# Reading a Nanobody Interface on a Phage Nucleotide Kinase

The starting design is a 118-residue nanobody that rests its CDR2 and CDR3 loops against a helical surface of its target, a nucleotide kinase from Caudoviricetes. Every structure and binding effect described here is computed, not measured.

Target sequence: MDTKQFLEGQAKIEDERLQNLKESIIDTSIKLMNTPNIDFKNQSVYLNKLGEDIFILEHEYGKETEITIPDHYSGAVDVISFIEKNSEYSDFNACLIFNIIKYTTRLGRKDEEVKEISKIKNYYLRLKNHIVVGNSLG

Starting nanobody: QVKLEESGGGLVQAGGSLRLSCAASGSVDIIFPMGWFRQAPGKEREFVADIFMLSGYAYYADSVKGRFTIYRDNYKNTVYLQMNSLKPEDTAVYYCNAFAILLDEHYWGQGTQVTVSS

Structure prediction before any mutation:
């Protein structure tokens, strides 16, 4: 089952531009998940493509001015940080990619779209920083 | 490092046209949006237009929609801003901007003056 067939099996979205953008985000996320950790060239290509798609998504369907760093911190070690400390590098990356795909698949609910786009962008930024910090760009 | 070189500014009469160019050099295989901002004297720098280099998706400030067109040449790593139907309100220093997504860094050109006379 390819991404187009998967999305057609979810709640129908009549906005063809949004549907195509969701398809691109999910396809690129899968390619990144399957890119070996030592293949920094292809990781960078997919991170840049994913970043472009998510920024376009935010511009067209989200708030253009606000990305909040997690506003739900309780002051304790958060779940993402706990998983990071207790997982292998590639398993943690897969966890972040899973969430990008999950929230991208859910897009199409008008009353929650801005919040879901913020989550997609936040998971992407965490993933990007984790990969970039883990691999020297120098 | 990415370095940005702007050109094409100048003096033009209202209703006229100019084309700005911005050539990127250095680590240009880092894919990022490129675009233009402008700053009139005594005002804050404001967004004009942006283009994503992979997809070609472009977007514009409302004040320039329909008059300005941004486009790219990936072979030259260059973006162009075609400015038509220029108004005195378009008078500003125009800055090229590139955002390197992976580095979380903005790069700026030195600016080029555009002056639109009445």
């Amino acid at each position: 089952m390819d991404t187009k067939q998967f999305l057609e099996g979810q709640a129908k979205i009549e906005d063809e531009r949004l549907q195509n953008l969701k398809e691109s985000i999910i396809d690129t996320s899968i390619k990144l998940m399957n890119t070996p950790n030592i293949d920094f060239k292809n990781q960078s290509v997919y991170l840049n493509k994913l970043g472009e798609d998510i920024f376009i998504l935010e511009h067209e369907y989200g708030k253009e001015t606000e990305i909040t760093i997690p506003d739900h911190y309780s002051g304790a070690v958060d779940v993402i940080s706990f998983i990071e400390k207790n997982s292998e590098y590639s398993d943690f990356n897969a966890c972040l990619i899973f969430n990008i795909i999950k929230y991208t698949t859910r897009l199409g609910r008008k009353d929650e779209e801005v919040k879901e786009i913020s989550k997609i962008k936040n998971y992407y930024l965490r993933l990007k920083n984790h990969i970039v910090v883990g691999n020297s760009l120098g | 490092q990415v370095k940005l070189e702007e050109s094409g500014g100048g003096l033009v009469q209202a209703g006229g046209s100019l084309r700005l160019s911005c050539a990127a050099s250095g680590s240009v295989d880092i894919i990022f949006p490129m675009g233009w901002f402008r700053q009139a004297p005594g005002k804050e720098r404001e967004f004009v237009a942006d283009i994503f280099m992979l997809s070609g998706y472009a977007y514009y400030a409302d004040s320039v929609k329909g008059r300005f067109t941004i486009y790219r040449d990936n072979y030259k790593n260059t973006v162009y801003l075609q400015m038509n139907s220029l108004k005195p309100e378009d008078t500003a220093v125009y800055y090229c901007n590139a955002f390197a997504i992976l580095l979380d860094e903005h790069y700026w050109g030195q600016g080029t003056q555009v002056t639109v006379s009445s």

Residues are numbered sequentially along each chain, not by an antibody scheme, and substitutions are always in the binder.

In CDR2, the backbones of binder M53, L54 and S55 hydrogen-bond to target E52, while binder F52, Y57 and Y59 cover the target helix from E52 to E60. In CDR3, binder F99 and I101 lean on target F55, binder L102 lies against target S44, L47, N48 and K128, and binder D104 forms a salt bridge with that lysine. Each variant is compared with the reference, the best design so far.

## 1. I31T+S55D

Should I expect I31T+S55D to leave binding intact, or change it? The prediction is a change, much for the worse.

Binder I31 only grazes target N48, whereas binder S55 hydrogen-bonds to target E52. The variant has no reliable bound position. An aspartate beside that glutamate may be repelled, though the substitutions are not tested separately. The starting design remains the reference.

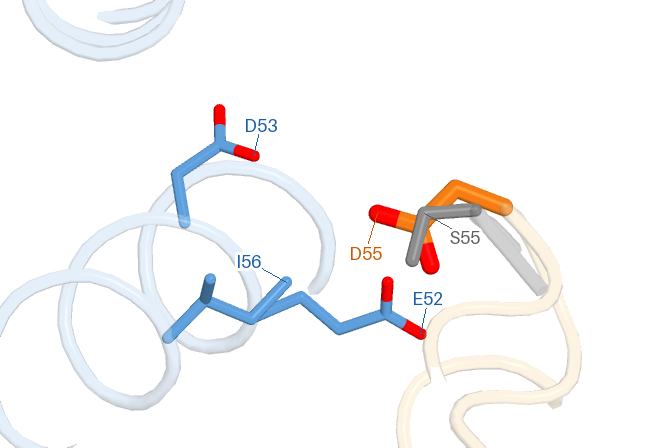
S55D laid onto the reference pose near target E52, D53 and I56, with the old side chain gray, the new one orange and target residues blue. Only one of the repeated predictions is pictured each time, with dashes for its possible hydrogen bonds; the text counts only contacts that most of the models share.

## 2. I31F+F52R

Is I31F+F52R a help, a hindrance, or neither? It is predicted to be a serious hindrance.

Binder F52 sits against target E52, F55 and I56, and the variant finds no convincing placement. Arginine may suit this largely greasy patch poorly, but added bulk at binder position 31 could also matter. Neither substitution is kept.

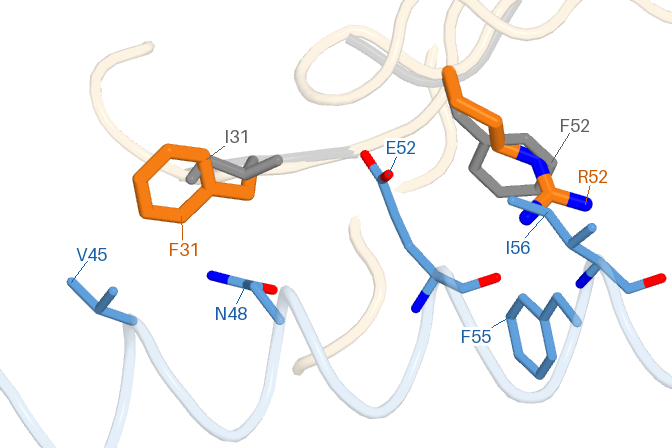
I31F+F52R laid onto the reference pose, with target V45, N48, E52, F55 and I56.

## 3. S55R

Does S55R raise, lower, or preserve binding? It raises predicted binding, and the variant becomes the reference.

Arginine keeps the backbone hydrogen bond to target E52 and gives up serine's side-chain bond. In exchange, it forms a salt bridge with target D53, hydrogen-bonds to target N20 and S24, and touches target L21 and I56. Its length and positive charge probably let it use partners that serine cannot reach. Nearby, binder Y57 leaves target H59 and E60 for target R17, and binder Y59 takes over the hydrogen bond to target E60.

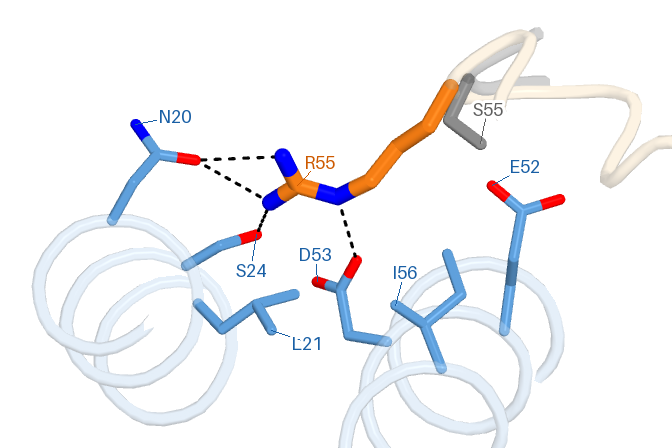
S55R among target N20, L21, S24, E52, D53 and I56.

## 4. F32D+Y59W

Which way does affinity move with F32D+Y59W? Computed affinity moves sharply downward, so the reference stands.

Binder F32 rests on target N48, and binder Y59 meets target H59 and E60. No dependable complex emerges for the variant. Tryptophan lacks tyrosine's hydroxyl, and aspartate brings negative charge toward an acidic helix, so either could be responsible.

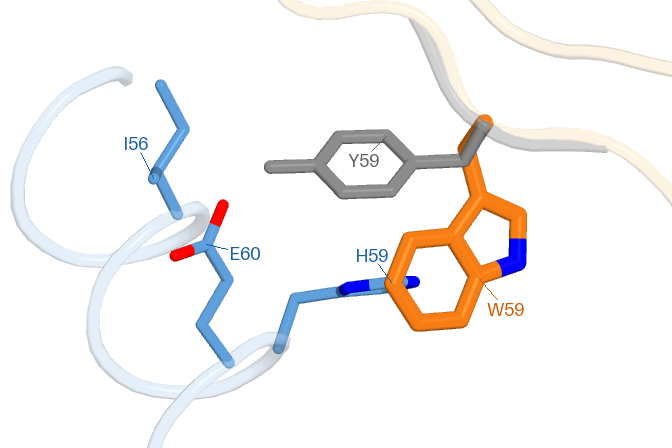
Y59W laid onto the reference pose beside target I56, H59 and E60.

## 5. D29G+F32Y+F99V

What does D29G+F32Y+F99V do to the strength of the complex? It greatly weakens the modelled complex and is set aside.

In the reference, binder D29 brushes target N48, binder F32 presses on it, and binder F99 meets target F55. The variant's placement is uncertain. Valine may cover less of the target, or glycine may loosen CDR1, but no single cause is isolated.

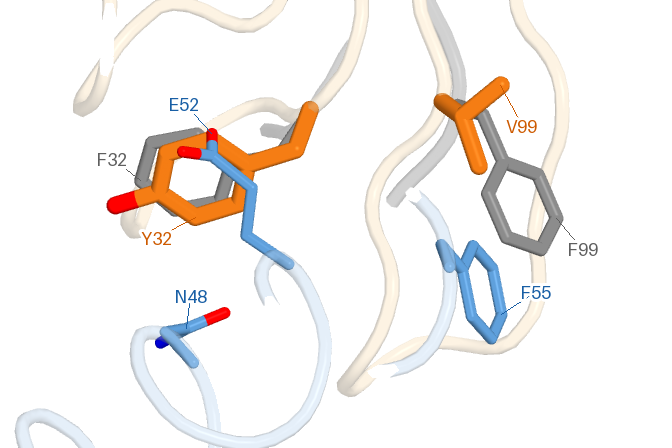
F32Y+F99V with target N48, E52 and F55.

## 6. F52Y+L54Y+D104Y

Is F52Y+L54Y+D104Y worth synthesizing if my goal is tighter binding? No, it is expected to bind far worse, and it is dropped.

The variant has no settled pose. It removes binder D104's charge, which pairs with target K128, and enlarges binder F52 and L54, both of which touch target E52. A lost salt bridge and crowding are both plausible causes.

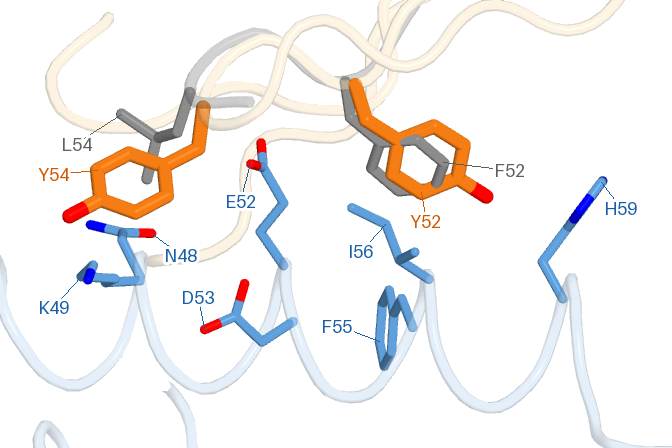
F52Y+L54Y laid onto the reference pose near target K49, E52, F55 and I56.

## 7. I30L+R55T+L102F

Should I expect I30L+R55T+L102F to change binding? Yes, predicted binding becomes much worse, and the reference holds.

The variant cannot be placed with confidence. Threonine lacks the reach and charge of binder R55, and phenylalanine may overfill binder L102's spot between target L47 and K128. Binder I30 only skims target N48, though its substitution could also contribute.

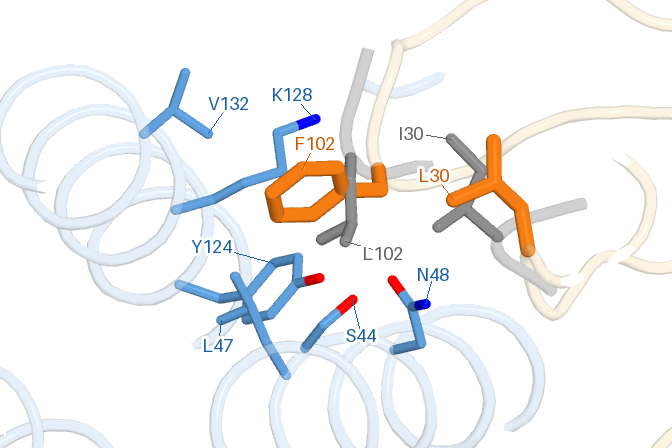
I30L+L102F with target S44, L47, N48, Y124, K128 and V132.

## 8. F52Y

What is the verdict on F52Y alone: help, hindrance, or neither? Neither, really, as computed binding is about the same.

Tyrosine lies against target E52, F55 and I56 just as phenylalanine does, so the ring seems to be what counts. This suggests that variant 6 owes its decline to L54Y, D104Y or the combination. The reference keeps F52.

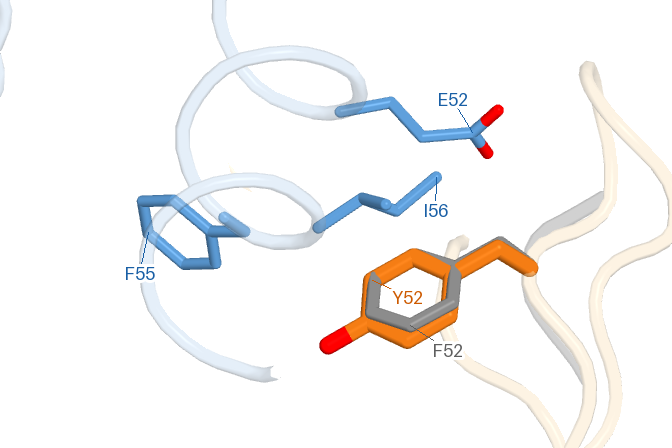
F52Y against target E52, F55 and I56.

## 9. M53A

Does M53A raise, lower, or preserve binding? It lowers predicted binding, and the reference is unchanged.

Methionine and alanine both hydrogen-bond to target E52 through the backbone, so the contacts do not explain the decline.

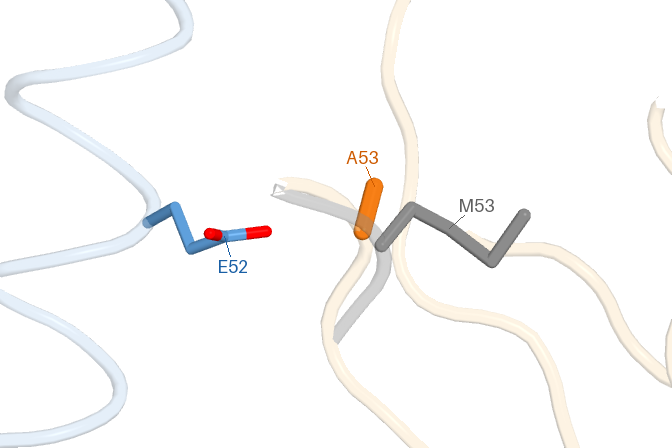
M53A beside target E52.

## 10. V28T+R55T

In which direction does V28T+R55T move affinity? Predicted affinity falls steeply, and the variant is discarded.

Binder V28 has no lasting contact with the target, while binder R55 links target N20, S24 and D53. The variant yields no trustworthy pose. Losing arginine is the likelier cause, although this pair cannot prove it.

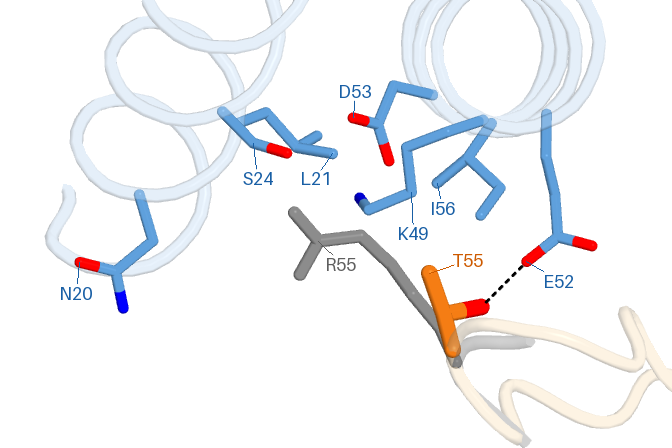
R55T with target N20, L21, S24, K49, E52, D53 and I56.

## 11. F52Y+I101L+E105I

How does F52Y+I101L+E105I affect the strength of the complex? It strengthens the modelled complex, and all three substitutions join S55R in the reference.

Binder L101 retains isoleucine's contacts with target G51, F55 and Y124 and adds a backbone hydrogen bond to target K128. Leucine branches farther from the backbone, which may let the loop settle differently. Binder Y52 keeps the same partners, and binder position 105 has no steady ones before or after. The new bond is an attractive explanation, but the credit belongs to the set.

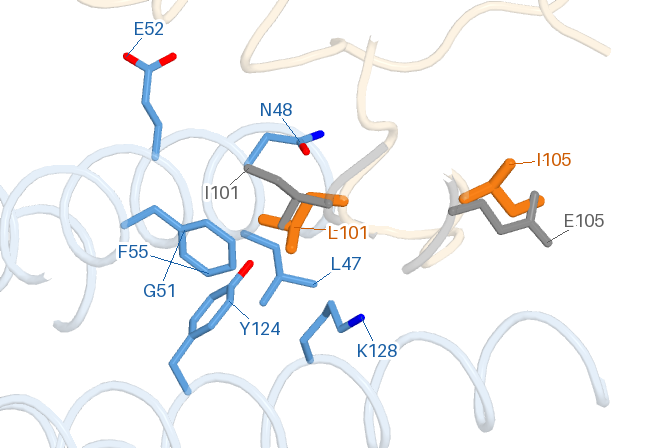
I101L+E105I near target G51, F55, Y124 and K128.

## 12. R55T

Is R55T alone worth making for tighter binding? No, it is predicted to bind far worse, so arginine stays.

This substitution by itself leaves the nanobody without a credible pose. Threonine cannot form the salt bridge with target D53 and is probably too short for target N20 and S24. Yet the starting design docks with a small serine here, so threonine's branched shape may be a further problem.

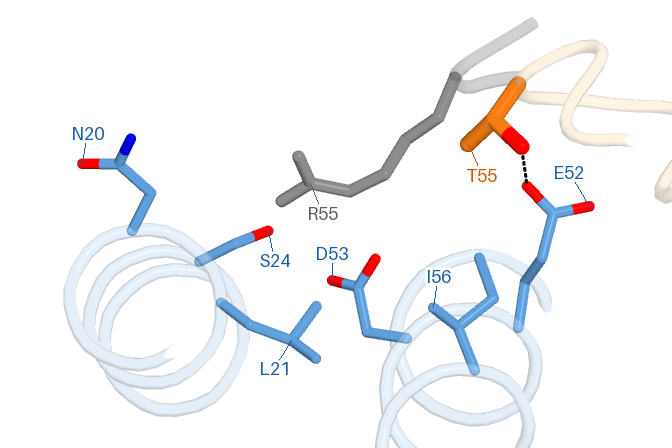
R55T among target N20, L21, S24, E52, D53 and I56.

## 13. D29S+R55T

Will D29S+R55T leave binding intact, or change it? Computed binding changes greatly for the worse, and neither substitution is adopted.

Binder D29 has no stable target partner in this reference. Binder R55's polar network is again removed and the pose is again unresolved, so D29S offers no evident rescue.

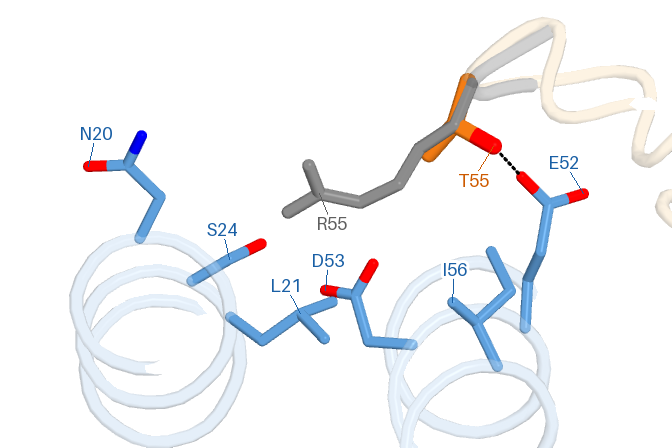
The R55T site of this variant, with target N20, S24, E52 and D53.

## 14. D29S+M53A+R55T

Does D29S+M53A+R55T help, hinder, or do neither? It badly hinders predicted binding, and the reference stays.

No clear bound arrangement appears, so the fate of binder M53's backbone bond to target E52 is unknown. R55T alone is enough to produce a loss of this kind.

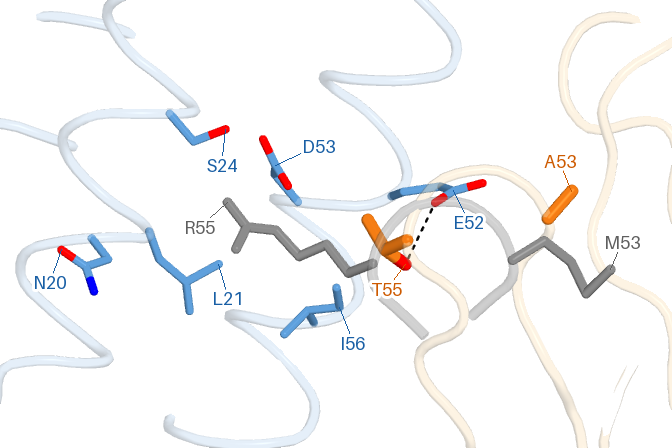
M53A+R55T with target N20, L21, S24, E52, D53 and I56.

## 15. D29S

Does D29S by itself raise, lower, or preserve binding? It lowers computed binding and is not kept.

Neither aspartate nor serine steadily touches the target here, but binder L102 loses a contact with target V132. The effect may be indirect, passing from CDR1 to CDR3.

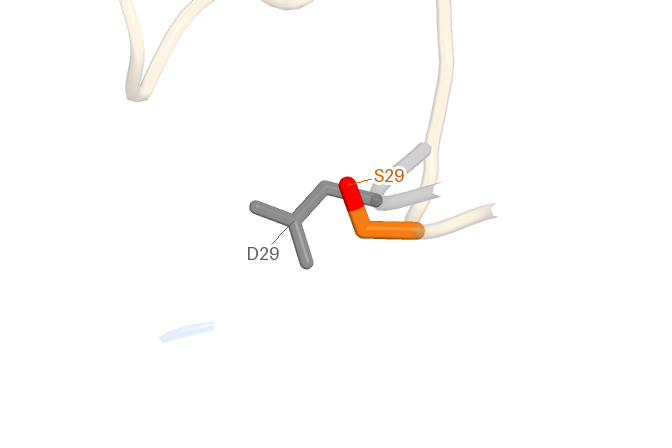
D29S, with no target residue close enough to draw.

## 16. P33K+M53A

Where does affinity go with P33K+M53A? Predicted affinity goes upward, and both substitutions enter the reference.

Binder position 33 has no steady target contact as proline or lysine, and binder A53 keeps the backbone bond to target E52. Their neighbours change instead. Binder F32 moves from target N48 to F55, binder R55 trades packing against target L21 for E52, and binder L101 loses target G51.

Replacing a rigid proline may free CDR1 to reposition F32. M53A alone is unfavorable on an earlier reference, but P33K is never tested alone, so the gain may depend on the pairing.

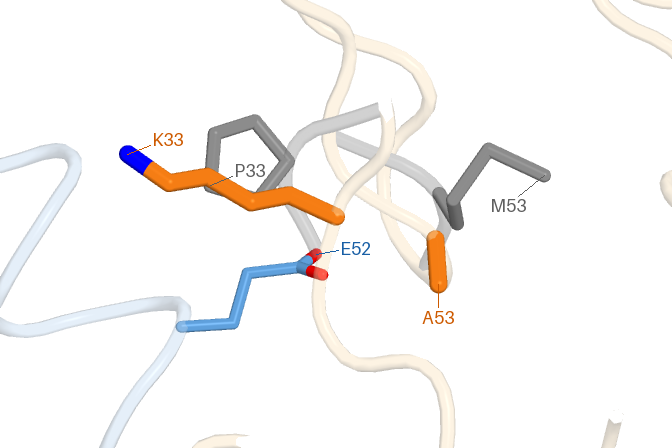
P33K+M53A with target E52.

## 17. R55F+Y57F

What does R55F+Y57F do to the complex? It is predicted to weaken it, and the reference is retained.

Phenylalanine at binder position 55 lies against target K49 and E52 and keeps the backbone bond, but forfeits arginine's polar links to target N20, S24 and D53. Binder F57 still meets target R17 and I56. Elsewhere, binder Y52 loses target I56, and binder A53 loses its bond to target E52. The missing arginine is the more likely cause.

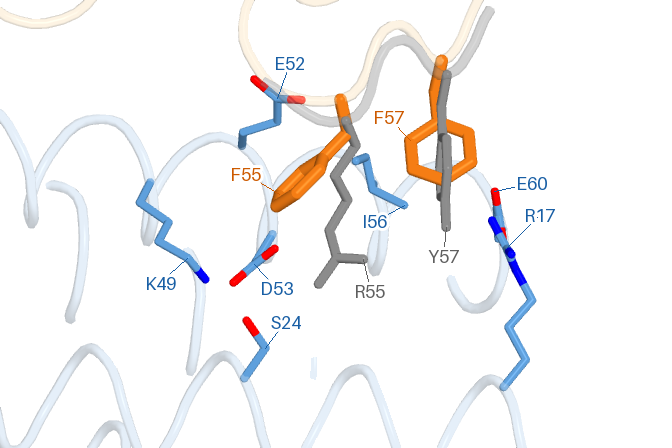
R55F+Y57F near target R17, S24, K49, E52, D53 and I56.

## 18. A53D+L101F+D104Y

Is A53D+L101F+D104Y worth synthesizing for a tighter complex? No, it is expected to bind much worse, and it is not carried forward.

Binder Y104 has no steady contact to replace the salt bridge with target K128. Binder F101 touches target F55, Y124, L125 and K128 but loses the backbone bond to that lysine. Binder D53 keeps its backbone bond while placing negative charge near target E52, and binder Y59 stops packing against target E60. The polar penalties probably outweigh the larger ring's extra coverage.

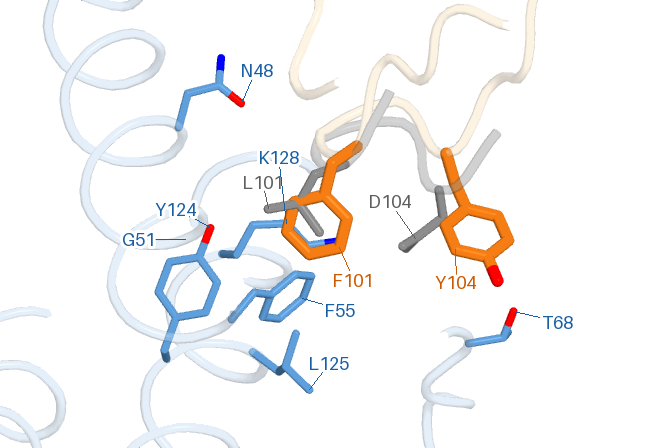
L101F+D104Y near target F55, Y124, L125 and K128.

## The resulting design and its lessons

The best design is variant 16, which carries P33K+F52Y+M53A+S55R+I101L+E105I. It is predicted to bind far better than the starting design, and its interface is modelled with confidence.

Final nanobody: QVKLEESGGGLVQAGGSLRLSCAASGSVDIIFKMGWFRQAPGKEREFVADIYALRGYAYYADSVKGRFTIYRDNYKNTVYLQMNSLKPEDTAVYYCNAFALLLDIHYWGQGTQVTVSS

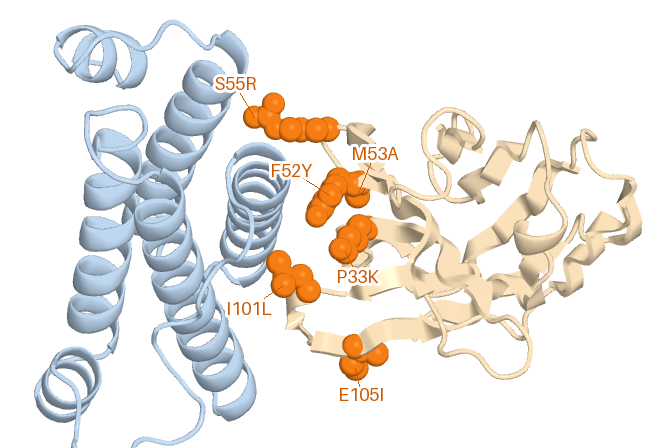
The whole final complex, with the target pale blue, the binder pale orange and side chains that differ from the start as orange spheres.

The predictions favor a CDR2 whose backbone, at binder positions 53 to 55, hydrogen-bonds to target E52. Their clearest side-chain preference is arginine at binder position 55, reaching target N20, S24 and D53.

Around target F55 and I56, they favor aromatic and aliphatic cover from binder F32, Y57, L101 and either phenylalanine or tyrosine at position 52. Binder Y59 adds a hydrogen bond to target E60, and binder L54 and L102 rest near target K49 and L47 respectively. An acidic side chain at binder position 104 complements target K128. Binder K33 and A53 are supported only as a pair.

The predictions argue against threonine at binder position 55 and against D29S, even though that residue lies off the final interface. With less certainty, because these substitutions come in groups, they also disfavor new acidic residues near target E52, arginine at binder position 52, and bulky rings at binder positions 54, 55, 101, 102 and 104.